The target is a TraR/DksA family transcriptional regulator from Streptomyces.

Target sequence: MALNTARVGSPEERTGVHQARRRLELEREVRLAQLDALNEAEPTADGVLVSQKNTVRRALIGIDKALARLNDGVYGTCRNCAQPFHAAQLEVRPLTRYCVTCQQRTG

Starting nanobody, numbered sequentially along the chain: QVQLQESGGGLVQAGGSLRLSCVASGRTSGITLRVWFRQAPGKERKFVAAIGKYRTRYAESVKGRFTISRDNAKNTVHLQMNSLKPEDTAVYYCHSEDVITGDEYWGKGTQVTVSS

Predicted starting complex, target first:
């Protein structure tokens, strides 16, 4: 029947945004702890720890960008056309940036 | 394999204290215990505290009441919880990663119940 009157998106969209924020915050704390452990580990001659540090730093940058979009109220929308994603899609891929149509235009 | 085992949970009255411990066993090379999380019934797991060489971090809700510490020689991390409140009721988990492989490990958790 008529969906209730919330001035925000559907219940599915609100649920997805809340779950995505909590998931991103958890991941951020895990990656910060991982980076601390890597900074404390003894260097190796093969540079494996340097490569892993860079991977963790890139992940933290992506997490911080997604959290910034949450704070700006644009999380869960295509970065090109602003079309909202379905909540289930955000549960599976919380860092989704582009809808299918806009992704096909990439180059 | 690495197993993480938490201990020290239990039932305590509001205002009381508990000390949690987590020990890693098995192939612990590259493992450093440094983080506590908790999960209240029906809620998502949340950060509690983390300890590193250069800084210690706490969730705002526990600052001033909880203290994290670690003993790297014993592969152990502790959480001293003072001035406990009913909202601290949760299962508490320690977490670690192997710095070489990136494999993640979680303990089975220890229940903390704070009665009013």
């Amino acid at each position: 029947m008529a969906l209730n009157t919330a001035r925000v998106g559907s219940p599915e969209e609100r649920t997805g945004v809340h779950q995505a924020r909590r998931r991103l915050e958890l991941e951020r704390e895990v990656r910060l702890a991982q980076l601390d452990a890597l900074n404390e580990a003894e260097p190796t001659a093969d540079g494996v720890l340097v490569s892993q540090k860079n991977t963790v730093r890139r992940a933290l940058i992506g997490i911080d960008k997604a959290l910034a979009r949450l704070n700006d109220g644009v999380y869960g929308t295509c970065r090109n056309c602003a079309q909202p994603f379905h909540a289930a899609q955000l549960e599976v891929r919380p860092l989704t940036r582009y809808c299918v149509t806009c992704q096909q235009r990439t180059g | 394999q690495v197993q993480l085992q938490e201990s020290g949970g239990g039932l305590v009255q509001a205002g009381g204290s508990l000390r949690l411990s987590c020990v890693a066993s098995g192939r612990t090379s590259g493992i450093t215990l440094r983080v506590w999380f908790r999960q209240a019934p029906g809620k998502e797991r949340k950060f509690v505290a983390a300890i590193g060489k250069y800084r210690t971090r706490y969730a705002e809700s526990v600052k001033g009441r909880f203290t994290i510490s670690r003993d790297n020689a014993k592969n152990t991390v502790h959480l001293q919880m003072n001035s406990l409140k009913p909202e601290d009721t949760a299962v508490y988990y320690c977490h670690s990663e192997d710095v070489i492989t990136g494999d993640e490990y979680w303990g089975k958790g220890t229940q903390v119940t704070v009665s009013s």

All structures and substitution effects described here are inferred from computed models, not measured.

## Variant 1

G52→E + E97→K ranks lower than the starting design. In the parent, G52 of CDR2 grazes target D36 and E40, while E97 of CDR3 forms a salt bridge with target R31 and a hydrogen bond with Q34. The variant has no reliable pose. Each substitution brings like charges together, so either could be responsible.

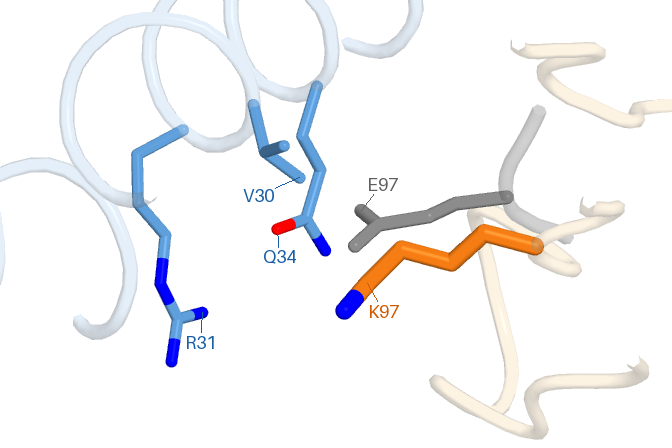
E97→K beside target V30, R31 and Q34, with the old side chain in gray, the new one in orange and target residues in blue. Only one of the repeated predictions is pictured each time, with dashes for its possible hydrogen bonds; the discussion ignores those that don't recur across predictions.

## Variant 2

V99→D gives a predicted loss. This CDR3 valine rests against target A37, L38 and L49, and the aspartate variant cannot be placed with confidence. A carboxylate is probably unwelcome on this nonpolar patch, where it would shed water without finding a compensating charge.

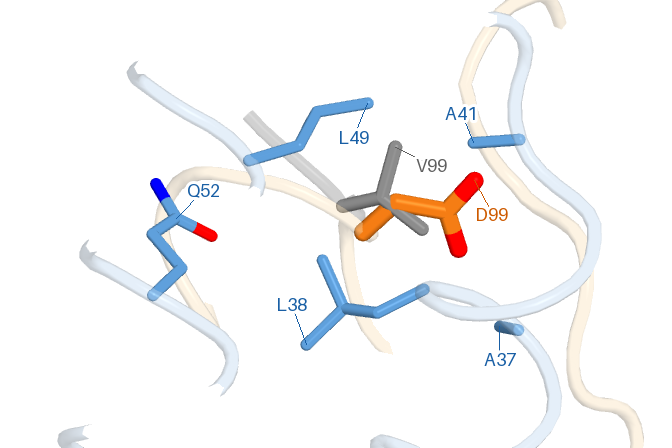
V99→D overlaid on the parent's pose, near target A37, L38, A41, L49 and Q52.

## Variant 3

With H95→G, the modelled interface improves greatly. The CDR3 histidine lay against target V30, whereas glycine makes no consistent contact. The pose shifts: binder R34 gives up target A33 and A37 and its salt bridge with E40, and binder L33 in CDR1 settles against A33, Q34 and A37. Removing the ring may let the nanobody seat differently on the helix, bringing a leucine onto the small alanine side chains. This variant becomes the parent.

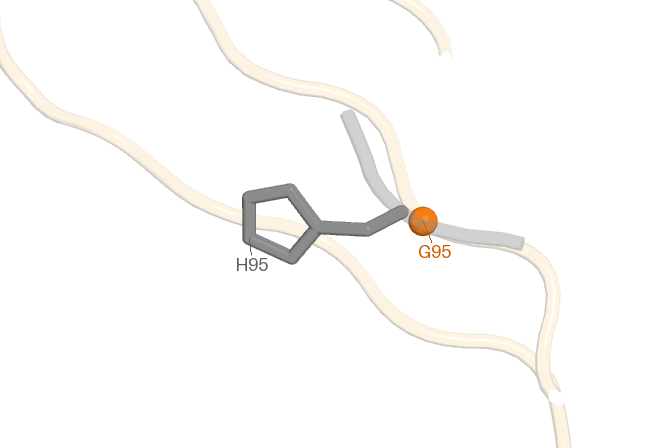
H95→G with the previous binder overlaid on the new pose; no target residue is near enough to be drawn.

## Variant 4

Predicted affinity decreases sharply with V99→P. In the new parent, V99 contacts target A37 and L38, and its backbone hydrogen-bonds to Q52. No dependable pose emerges with proline. Although nonpolar, proline lacks an amide hydrogen and restricts the backbone, which may disrupt the loop shape that supports these contacts.

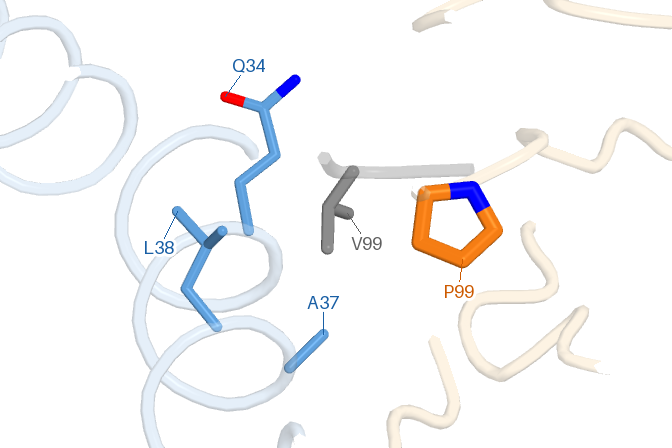
V99→P overlaid on the parent's pose, near target Q34, A37 and L38.

## Variant 5

V99→D, now in the G95 background, produces a large predicted loss. The valine that met target A37 and L38 is replaced by a charged residue, and the pose is again uncertain. The shift in binding geometry does not appear to have made this patch tolerant of an acid.

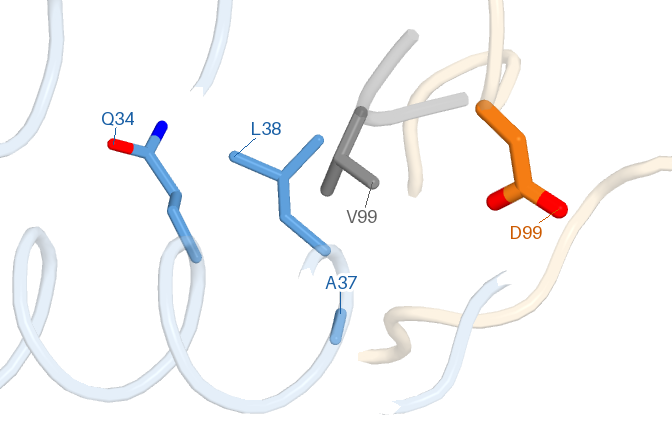
V99→D superimposed on the parent's pose, beside target Q34, A37 and L38.

## Variant 6

K53→Y is inferior by the score. At this CDR2 position, both lysine and tyrosine touch target E40 and hydrogen-bond to it through the backbone. The losses lie in CDR3, where binder V99 drops its bond to target Q52 and I100 leaves V48. Lysine's charge may suit the acidic surroundings, but the local contacts do not explain these distant changes.

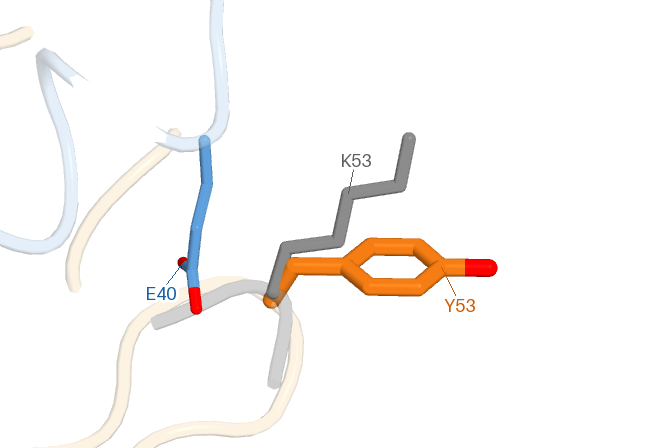
K53→Y next to target E40.

## Variant 7

The modelled interface deteriorates markedly with G52→N. The binder's glycine only brushes target E40, and the asparagine variant has no well-defined pose. A sparse contact need not mean free space: the amide side chain may be too large for the gap between CDR2 and the helix.

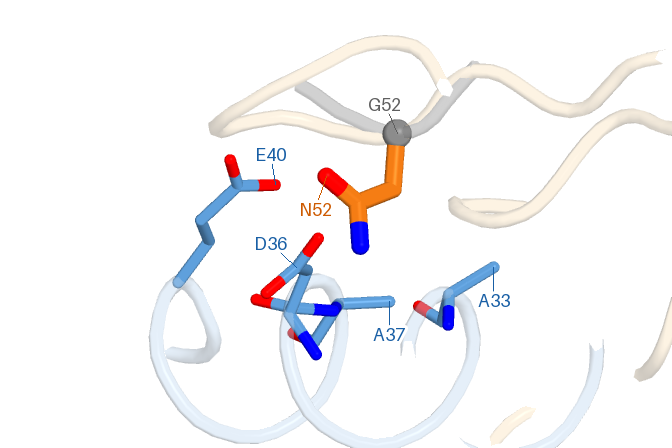
G52→N overlaid on the parent's pose, facing target A33, D36, A37 and E40.

## Variant 8

R57→N ranks far below the parent. This CDR2 arginine forms salt bridges with target E29 and D36 and lies along L32 and A33. With asparagine, the model finds no convincing arrangement. The shorter, neutral side chain presumably can neither pair with the acids nor cover the nonpolar surface between them.

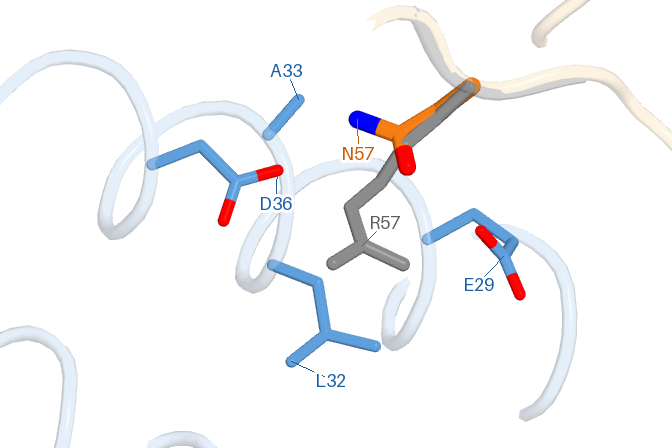
R57→N overlaid on the parent's pose, near target E29, L32, A33 and D36.

## Variant 9

A large predicted loss follows L33→P. The CDR1 leucine covers target A33, Q34 and A37, and the pose becomes unreliable without it. Proline has less reach and may also distort the loop, so lost packing and altered backbone geometry are both plausible causes.

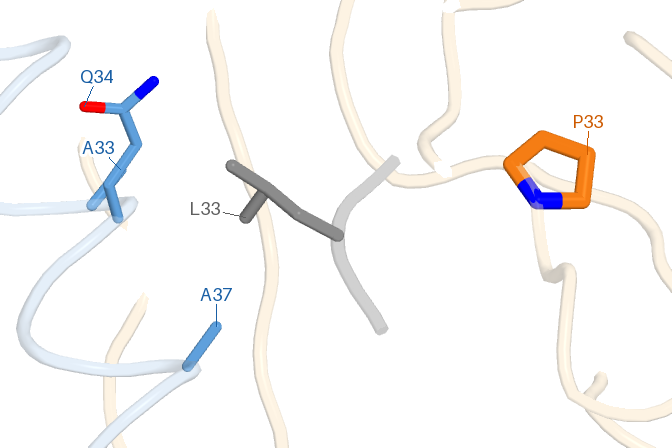
L33→P overlaid on the parent's pose, against target A33, Q34 and A37.

## Variant 10

R57→Y + V99→I is far inferior by the score. Tyrosine removes the charge that paired with target E29 and D36, while isoleucine adds bulk at A37 and L38. The complex is not confidently modelled. Loss of the arginine could suffice, given variant 8, so the effect of isoleucine itself remains unknown.

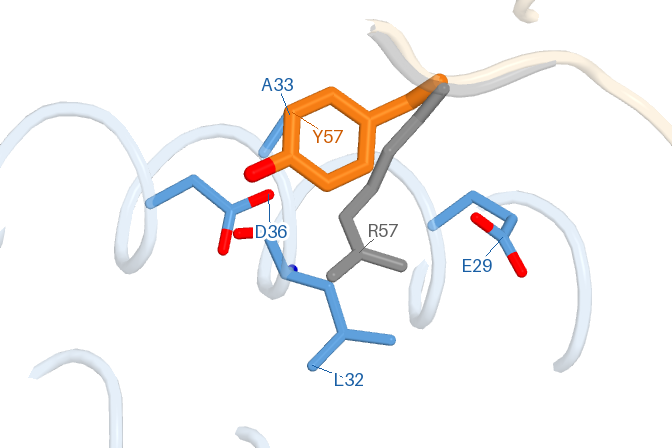
R57→Y overlaid on the parent's pose, with target E29, L32, A33 and D36.

## Variant 11

T32→S leaves predicted affinity essentially unchanged. Threonine and serine at this CDR1 position both make only glancing contact with target A37, suggesting that the methyl group contributes little. The parent keeps its threonine.

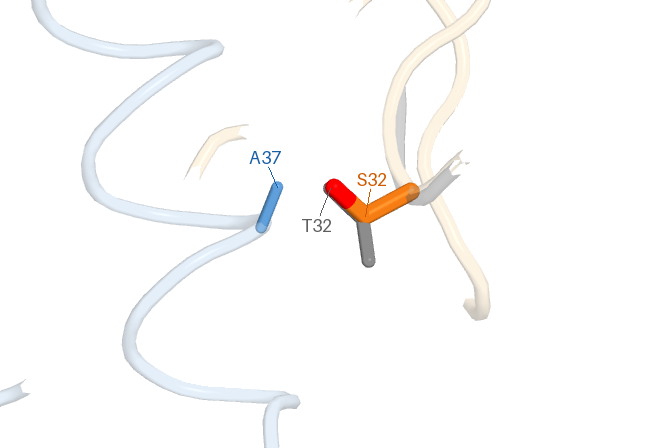
T32→S beside target A37.

## Variant 12

For G52→V + R55→P, predicted affinity decreases steeply. In the parent's CDR2, G52 skims target E40, and R55 forms a salt bridge with D36 and a backbone hydrogen bond with E40. The variant yields no trustworthy pose. Valine could crowd the helix, while proline removes a charge and constrains the loop; their effects cannot be separated.

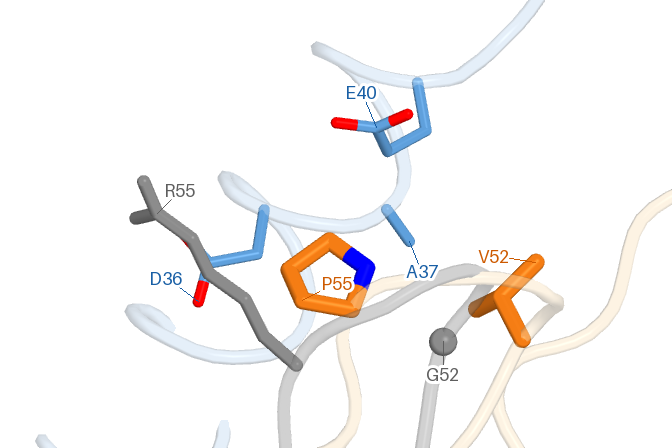
G52→V + R55→P near target D36, A37 and E40.

## Variant 13

I31→S + I100→L yields a predicted gain. In CDR1, I31 had no persistent target contact, and serine now lightly touches target A41. In CDR3, leucine retains the isoleucine's contacts with target V48 and L49 and its backbone bond to Q52. Serine may suit a largely unengaged position, or leucine may fit the nonpolar patch better, but the nearly identical contacts do not settle this. Both substitutions are carried forward.

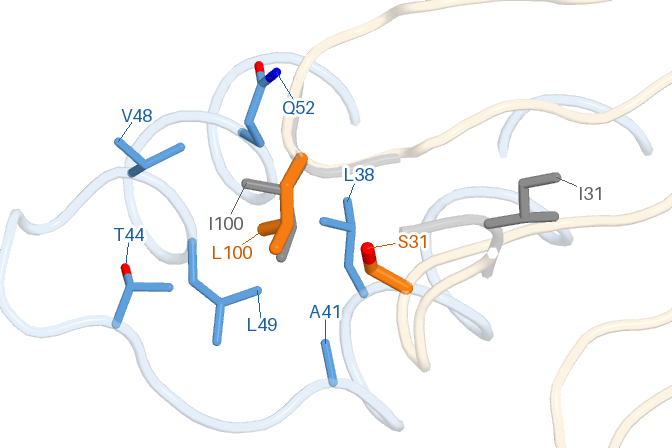
I31→S + I100→L with target L38, A41, T44, V48, L49 and Q52.

## Variant 14

G52→S ranks higher and becomes the parent. Where glycine scarcely reached target E40, serine hydrogen-bonds to it and fits against D36 and A37, although binder R55 loses its backbone bond to E40. Serine seems small enough to enter the gap while offering a hydroxyl to the carboxylate. This is consistent with the losses in variants carrying the larger asparagine, glutamate or valine, although only asparagine was tested alone.

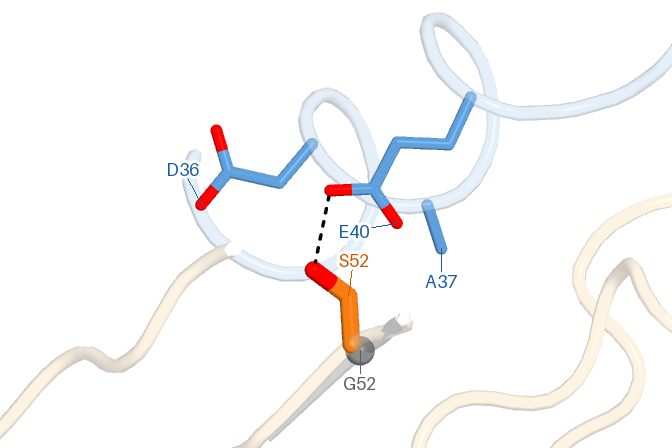
G52→S beside target D36, A37 and E40.

## Variant 15

With Y58→Q + V99→D, the modelled interface deteriorates severely. The slight contact between CDR2 Y58 and target E29 disappears. V99 had touched target Q34, A37 and L38 and bonded to Q52 through its backbone; D99 instead meets the target's R57 in a different pose. Aspartate is the likelier cause, since it was unfavorable alone in earlier backgrounds, but glutamine may contribute.

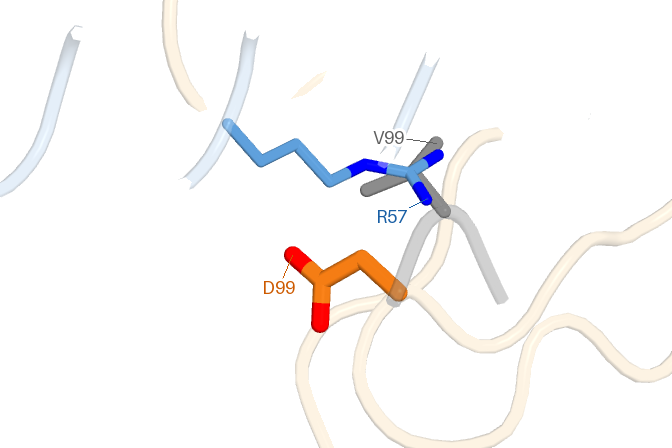
V99→D near target R57, with the previous binder overlaid on the new pose.

## Variant 16

Y54→R + E97→Y ranks much lower. In CDR2, arginine preserves the tyrosine's contact and backbone bond with target E40. In CDR3, Y97 touches target Q34 and L38 but lacks the glutamate's hydrogen bond to Q34. Binder F37 gains contact with target L26 and V30, as binder K46 leaves L26 and F47 leaves V30, and V99 trades Q34 for L49. The new packing may fail to offset the lost bond and displaced contacts, though neither substitution is isolated. The parent is retained.

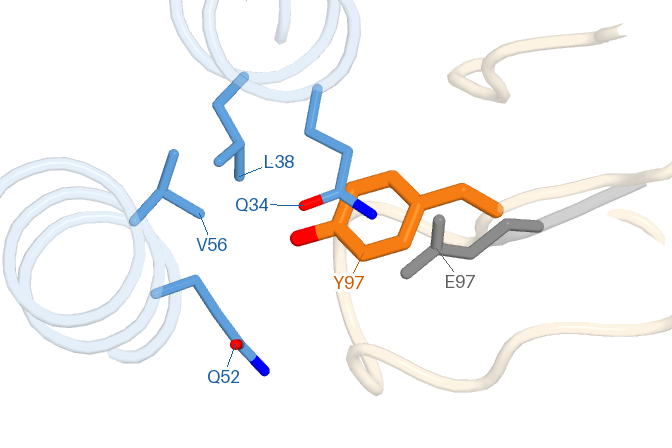
E97→Y among target Q34, L38, Q52 and V56.

## Resulting design

The best design is variant 14, which carries I31→S + G52→S + H95→G + I100→L. It ranks far above the starting nanobody, and its interface is predicted with confidence.

Final sequence: QVQLQESGGGLVQAGGSLRLSCVASGRTSGSTLRVWFRQAPGKERKFVAAISKYRTRYAESVKGRFTISRDNAKNTVHLQMNSLKPEDTAVYYCGSEDVLTGDEYWGKGTQVTVSS

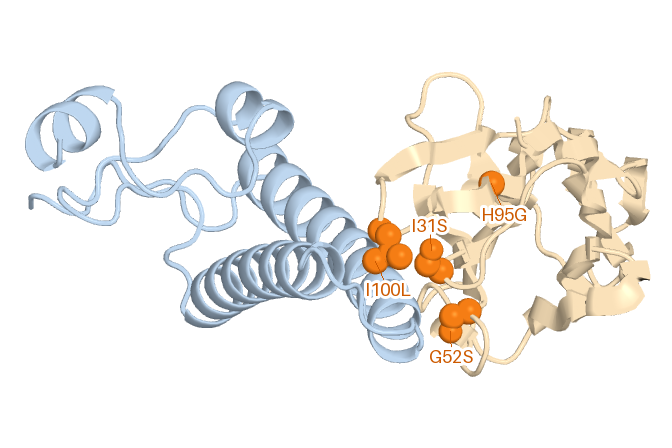
The final complex, with the target in pale blue, the binder in pale orange and side chains that differ from the start as orange spheres.

## What the predictions favor

The predictions favor nonpolar side chains on the target's nonpolar helical surface. Binder L33 covers target A33, Q34 and A37, V99 meets Q34, A37 and L38, and L100 contacts L49. In the framework, F47 lies against target L26, E29 and V30, with K46 also touching L26. Glycine is preferred to histidine at binder position 95, apparently because it permits this seating.

The target's acidic residues call for positive charge and hydrogen-bond donors from CDR2. Binder R57 pairs with target D36 while covering L32 and A33, and R55 also touches D36. Target E40 is held by the small, polar S52 and the backbones of K53 and Y54. Elsewhere, binder E97 hydrogen-bonds to target Q34, the V99 backbone bonds to Q52, and framework E44 forms a salt bridge with R23, a pairing that was never varied.

On the binder, the models argue against aspartate at 99, proline at 33 or 99, tyrosine at 53, loss of the arginine at 57 and side chains larger than serine at 52. Replacing Y54, R55, Y58 or E97 was unfavorable only in paired substitutions, so their individual requirements are less certain.